# An antibody Fv against the acidic loops of a DUF2190 protein

The surface this antibody covers on its target, a DUF2190 family protein from Planctomycetota, is mostly loop. A glycine-rich stretch offers exposed backbone, and beside it lies a patch crowded with aspartates and glutamates. All structures and shifts in binding described here are computed, and none has been checked by experiment.

Target sequence: MAKLIQTGHQIDYTPGADVAAGAVVVQGGLVGVAHTVIPANTLGSLGVSGVYQFDKAAGGGTAIAVGVNAYWDAAESEATADDDEGGNVLLGKAVATAGDAATTVNVLLGN

Starting Fv: VH: EVQLVESGGGLVQPGGSLRLSCAASGFTLSNYVIHWVRQAPGKGLEWVAYIDPGEGDTSYADSVKGRFTISADTSKNTAYLQMNSLRAEDTAVYYCARQRYGRPFLLEYWGQGTLVTVSS VL: DIQMTQSPSSLSASVGDRVTITCRASQSIGNKLAWYQQKPGKAPKLLIYSASRLQSGVPSRFSGSRSGTDFTLTISSLQPEDFATYYCQQGYSDDGTFGQGTKVEIK

Predicted structure:
């Protein structure tokens, strides 16, 4: 038997170091976005659903077509179609095509 | 298995033309970016050009712009480098390479190279 | 144009030595830096990408790091098969510039 605890658009999070607004926070396979600054050791929240704009590399071979899985490259702080053989966590699906020249991509989080 | 095989290298006089081929197997060419990288004898690596056949995007090094043309024939799964107005400094081993999708200039797979010699 | 300056141009080391090769970018490129190994008569082989990530199948004695625009390839314990020339390449701009290379010779 399961019980609803909350709607799940945001979750509680207490960071060990300051978290900037817009920062991507990964907890295992769970992707969250801080909507506001969360000071170290302070209870804050992460958005875990919805469409978010992420930075993306431009150049040949960087396009992410609508409906394609986008992954988070933590080292580059960028969304990418490259899953890095499981090393990059899944963000979700692109909601519009971001071509080779694009520097951002809009992704529906797939938590 | 992913393979890239270059061909078409040889001896050519200055001002001449040559077309290199990069035959791809083990993957669909139109899903990846293909690069040409050259290495003059005893020298370092120099990027030459890339093509993204899926997006129709191409790019060239300044040293070859206007003289070289990269192209792809997806029905033959083959990329080409058309080299015109060749100069002695174009003498090199020419490699083709496949870029990892999503990571510009990350050249995961390389062919064996084909030698182009531009000499009188 | 982004210039990539490698140092040293060459070095000699013994098996078991820790070897360090540096590459400096003329401007910020983030972590968009790869390292390649090339043995005589062979095509280059990818070792490190995104400045510090190890390519699949590459021995763990290879590592990469970044401090600002300075990038370092380290071989923690040099093996006889590591005799080669090493190149860095930036992937930030459409000119994909390589460093001039560093030749590692084993004494």
């Amino acid at each position: 038997m399961a019980k609803l605890i909350q709607t799940g658009h945001q979750i509680d999070y207490t960071p060990g170091a300051d978290v900037a607004a817009g920062a991507v926070v990964v907890q295992g396979g769970l992707v969250g976005v801080a909507h506001t600054v969360i000071p170290a050791n302070t209870l804050g929240s992460l958005g875990v659903s919805g469409v978010y704009q992420f930075d993306k590399a431009a150049g040949g071979g960087t396009a992410i077509a609508v409906g394609v899985n986008a992954y988070w490259d933590a080292a580059e702080s960028e969304a990418t179609a490259d899953d890095d053989e499981g090393g990059n966590v899944l963000l979700g699906k692109a909601v519009a095509t971001a071509g080779d020249a694009a520097t951002t991509v809009n992704v529906l989080l797939g938590n | 298995e992913v393979q890239l095989v270059e061909s078409g290298g040889g001896l050519v006089q200055p001002g001449g033309s040559l077309r290199l081929s990069c035959a791809a197997s083990g993957f669909t060419l139109s899903n990846y970016v293909i690069h040409w990288v050259r290495q003059a004898p005893g020298k370092g690596l120099e990027w030459v050009a890339y093509i993204d056949p899926g997006e129709g995007d191409t790019s060239y090094a300044d040293s070859v712009k206007g003289r070289f043309t990269i192209s792809a024939d997806t029905s033959k799964n083959t990329a080409y480098l058309q080299m015109n107005s060749l100069r002695a400094e174009d003498t090199a081993v020419y490699y083709c390479a496949r870029q990892r999708y999503g990571r510009p200039f990350l050249l995961e797979y390389w062919g064996q190279g084909t030698l182009v010699t531009v000499s009188s | 144009d982004i210039q990539m300056t490698q140092s040293p141009s060459s070095l000699s080391a013994s098996v078991g030595d820790r070897v360090t090769i540096t590459c400096r970018a003329s401007q910020s490129i983030g972590n968009k830096l790869a390292w390649y190994q090339q043995k005589p008569g062979k095509a280059p082989k990818l070792l490190i990408y995104s400045a510090s990530r190890l390519q699949s199948g590459v021995p763990s004695r290879f590592s990469g790091s970044r401090s600002g625009t300075d990038f370092t390839l380290t071989i923690s314990s040099l093996q006889p098969e590591d005799f080669a020339t090493y190149y860095c390449q930036q992937g930030y701009s459409d000119d994909g510039t390589f460093g001039q290379g560093t030749k590692v010779e084993i004494k």

HC and LC mark the antibody's heavy and light chains, each numbered sequentially. At the start, HC V33, Y50, D52 and Q99 gather around target G60 and G61, while HC R100 and R103 and LC K32 and R53 form salt bridges with the acidic patch. Each trial mutates the template, the best design so far, and is compared with it.

## The acidic patch and its border

Trial 1 combines HC mutations D to K at position 52, R to F at position 100 and Y to F at position 101, and ranks far lower. In the template, HC D52 and Y101 hydrogen-bond to the backbone of target G61 and A63, respectively, and HC R100 pairs with target D82 and D84. The variant cannot be placed reliably, so its contacts are unknown, although phenylalanine cannot replace a salt bridge.

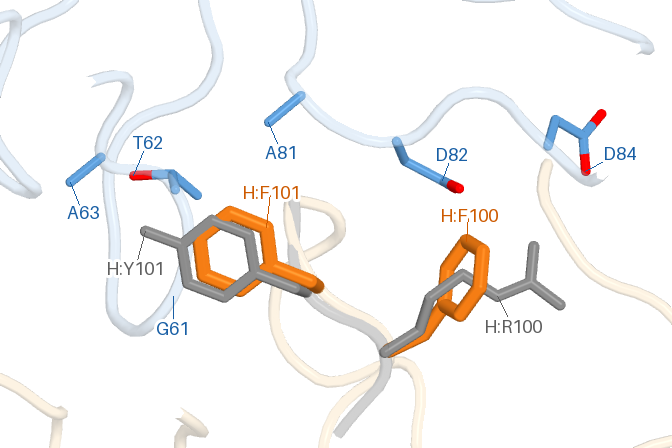
HC Y101F and R100F are laid onto the template's pose near target A63, A81, D82 and D84, with old side chains gray, new ones orange and target residues blue. The close-ups each come from a single predicted structure, whose polar contacts are dashed; the text goes by what most predictions agree on, which may be fewer bonds.

Trial 2, K to S at LC position 32, gives a poorer predicted binder. The lysine lies against target E76 and pairs with E78, whereas serine only grazes E76. Reach and positive charge both seem useful here.

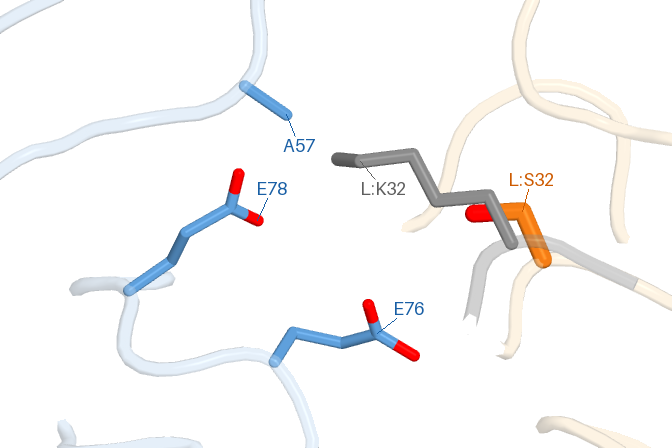
LC K32S is shown with target E76 and E78.

## Along the glycine-rich loop

Trial 3 changes P to K at HC position 104 and outperforms the template in silico. Proline rests on target T62; lysine lies along A58 and G59 and hydrogen-bonds to the A58 backbone. The HC G102 backbone also gains a hydrogen bond to target T80. No new salt bridge appears, so the benefit may come from these bonds and from freeing the loop of proline's constraint. This variant becomes the template.

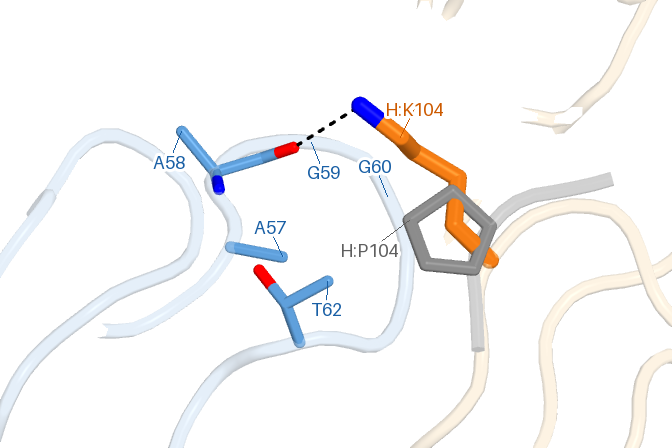
HC P104K is shown with target A58, G59 and T62.

Trial 4 makes V to Y at HC position 33, R to K at HC position 100 and R to Q at LC position 53, and is far inferior by the score. The tyrosine adds hydrogen bonds to target G61 and D100, but HC Y50 and D52 lose theirs to the glycine backbone. The lysine keeps target D82 but not D84, and the glutamine trades bonds to target D73, D84 and N88 for contact with A75. Any of these losses could matter.

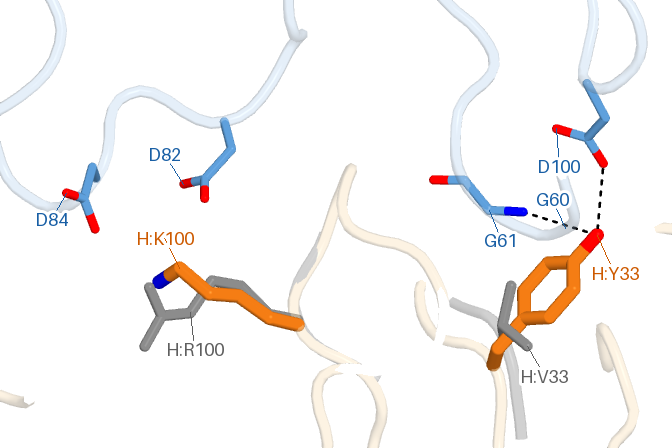
HC V33Y and R100K appear with target G60, G61, D82, D84 and D100.

Trial 5 brings D to Y at HC position 52, D to S at HC position 57 and N to D at LC position 31, and is expected to be a much weaker binder. Two acids near target D100 are gone, but so are hydrogen bonds to the backbone of target G61 and A75, and HC E55 loses its packing against target A63 and D100. These losses may outweigh any relief of repulsion.

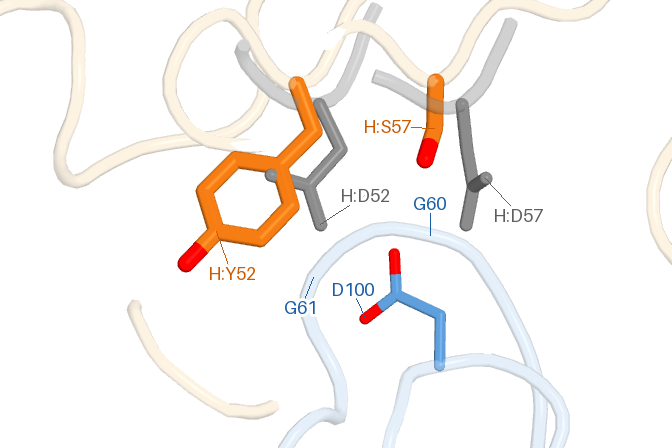
HC D52Y and D57S appear with target G60, G61 and D100.

Trial 6, V to I at HC position 33 alone, ranks far lower. Isoleucine touches target G61 as well as G60, yet HC Y50 and D52 lose their backbone hydrogen bonds, as in trial 4. Even one extra carbon apparently crowds these neighbours out of position.

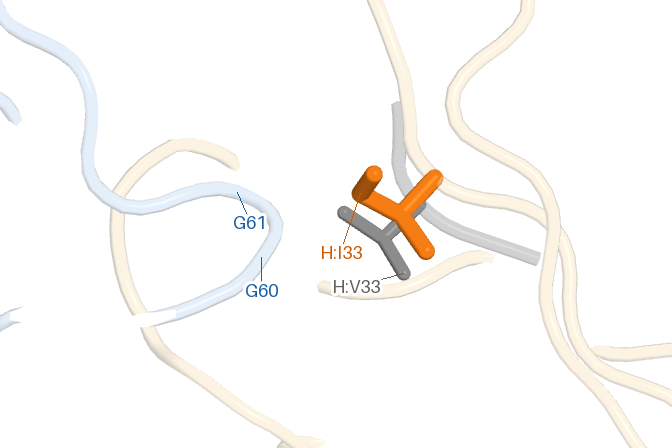
HC V33I is drawn beside target G60 and G61.

## CDR-H3 and the light-chain flank

Trial 7 joins HC mutations D to P at position 57, Y to F at position 101 and R to E at position 103, and underperforms by a wide margin in silico. No dependable model of the complex emerges. The template's HC R103 pairs with target D73 and D82, so charge reversal is a plausible cause, though it is not isolated.

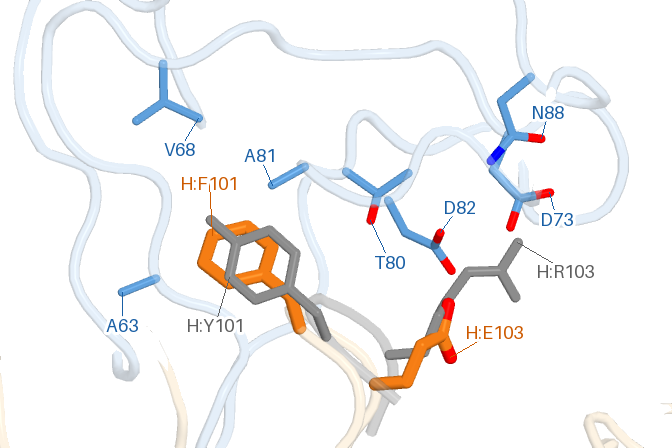
HC R103E and Y101F are shown with target D73, A81 and D82.

Trial 8 changes E to D at HC position 55, K to R at LC position 32 and S to Y at LC position 50, giving a much poorer predicted binder. The arginine pairs with both target E76 and E78, while the tyrosine replaces a hydrogen bond to E76 with packing. The shortened HC residue 55 no longer rests against target A63 and D100, and HC V33 and Y50 let go of target G60. Extra salt bridges seem unable to offset a loosened hold on the glycine loop.

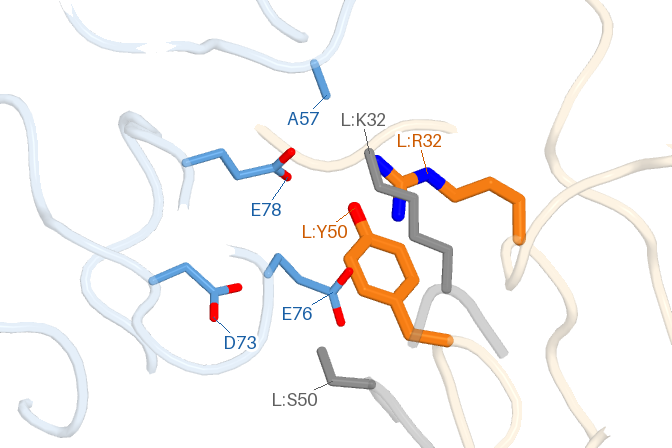
LC K32R and S50Y are shown with target E76 and E78.

Trial 9, N to S at LC position 31, ranks about level with the template, which is kept. A hydrogen bond to the target A75 backbone gives way to one from the serine's backbone to target E76, apparently an even exchange.

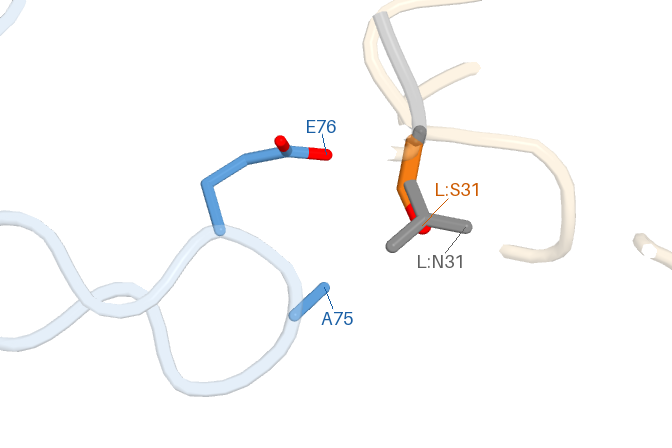
LC N31S appears beside target A75 and E76.

Trial 10 combines V to A at HC position 33, Y to W at LC position 49 and S to F at LC position 56, and is far inferior by the score. Alanine scarcely reaches target G60, and tryptophan stays against target D84 without tyrosine's hydrogen bond. LC position 56 only brushes target E85 with either residue. The first two mutations are the likelier causes, but cannot be separated.

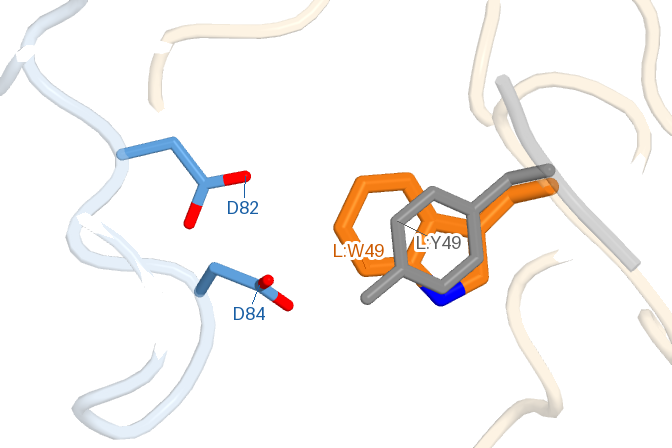
LC Y49W is drawn with target D82 and D84.

## Around target A81 and D100

Trial 11 makes Y to R at HC position 101, K to G at LC position 32 and D to I at LC position 94, and ranks far lower. Arginine preserves the contact with target A81, but glycine gives up E76 and E78, and isoleucine loses a marginal approach to the glycine loop. Hydrogen bonds to target G60, A75 and N88 also disappear. Trial 2 suggests that removing the lysine explains part of the drop.

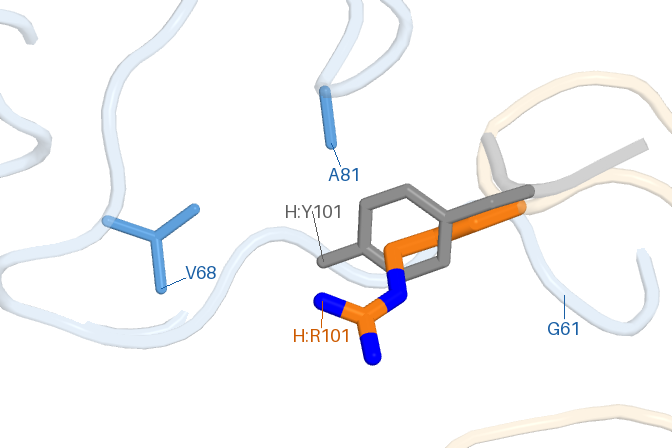
HC Y101R is shown with target G61, V68 and A81.

Trial 12, Y to L at HC position 101, is expected to be a weaker binder. Leucine loses tyrosine's packing against target A81 and only skims D82, suggesting that a flat ring fits this spot better than a shorter, branched chain.

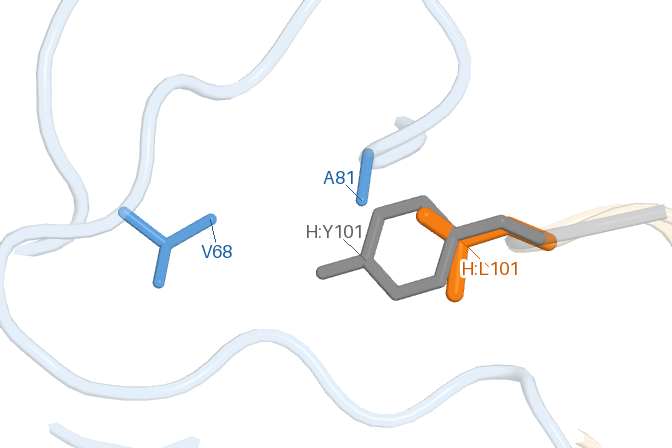
HC Y101L is shown with target V68 and A81.

Trial 13 combines HC mutations D to T at position 57, Y to F at position 101 and L to P at position 107, and is a better predicted binder. Threonine replaces a like-charge approach to target D100 with a hydrogen bond, phenylalanine keeps the A81 contact, and HC position 107 makes no lasting contact before or after. HC R103 gains a salt bridge to target D84, while HC R100 loses its bridge to D82. Relief of repulsion is an attractive explanation, but the credit belongs to the set, and all three mutations enter the template.

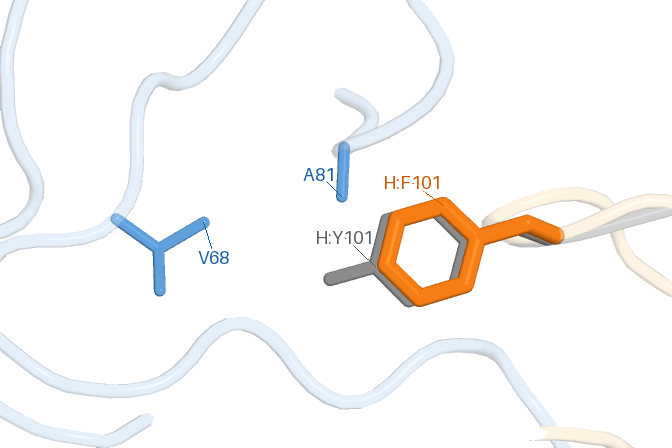
HC Y101F is shown with target V68 and A81.

## The aspartate cluster and the CDR-H2 turn

Trial 14, R to Y at HC position 103, greatly underperforms in silico. Arginine forms salt bridges with target D73, D82 and D84; tyrosine offers a hydrogen bond to D73 and packing against D82. Although HC R100 regains its bridge to target D82, the cluster appears to need a positive charge at HC position 103.

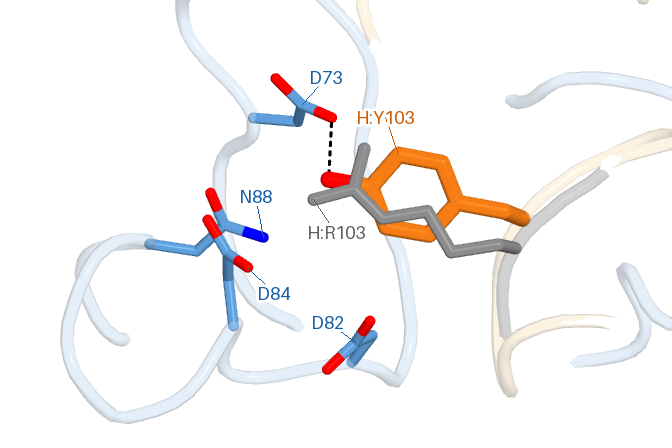
HC R103Y appears with target D73, D82, D84 and N88.

Trial 15, G to S at HC position 54, ranks lower. Neither residue holds a contact with the target, so the effect is presumably indirect. Packing shifts elsewhere: HC E55 moves from target A63 to G99, HC F101 moves from target A81 to G61, and HC K104 loses its packing against target A58. Glycine may permit a turn that serine strains.

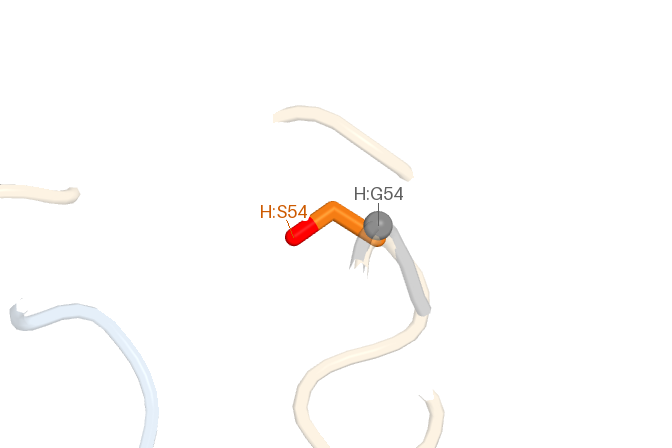
HC G54S is shown with no target residue near enough to draw.

## The whole interface

The best design is the template from trial 13, carrying HC D57T, Y101F, P104K and L107P. It ranks far higher than the starting Fv, and its interface is predicted with confidence.

Final Fv: VH: EVQLVESGGGLVQPGGSLRLSCAASGFTLSNYVIHWVRQAPGKGLEWVAYIDPGEGTTSYADSVKGRFTISADTSKNTAYLQMNSLRAEDTAVYYCARQRFGRKFLPEYWGQGTLVTVSS VL: DIQMTQSPSSLSASVGDRVTITCRASQSIGNKLAWYQQKPGKAPKLLIYSASRLQSGVPSRFSGSRSGTDFTLTISSLQPEDFATYYCQQGYSDDGTFGQGTKVEIK

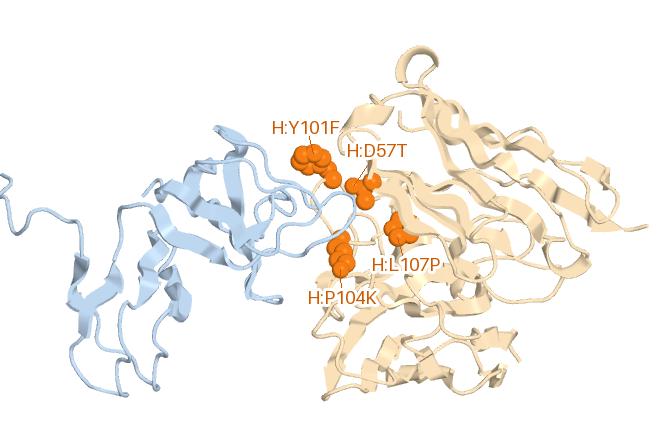
The final complex shows the target in pale blue and the binder in pale orange, with side chains that differ from the start as orange spheres.

At the glycine-rich loop, the predictions favor a close fit to the target's backbone. HC Y50, D52 and Q99 supply hydrogen bonds to target G60 and G61, a valine at HC position 33 sits beside them, and HC K104 reaches target A58. Nearby they favor an aromatic ring at HC position 101 against target A81 and glycine at HC position 54. A neutral hydrogen-bonding residue at HC position 57, facing target D100, is a more tentative preference.

Over the acidic patch, they favor long, positive side chains, most clearly HC R103 and LC K32, with HC R100, LC R53 and the hydroxyl of LC Y49 supported less directly. LC position 31 accepts either asparagine or serine. The predictions argue against removing those positive charges, enlarging HC position 33, or gaining new contacts at the expense of the hydrogen bonds to the target's glycine backbone.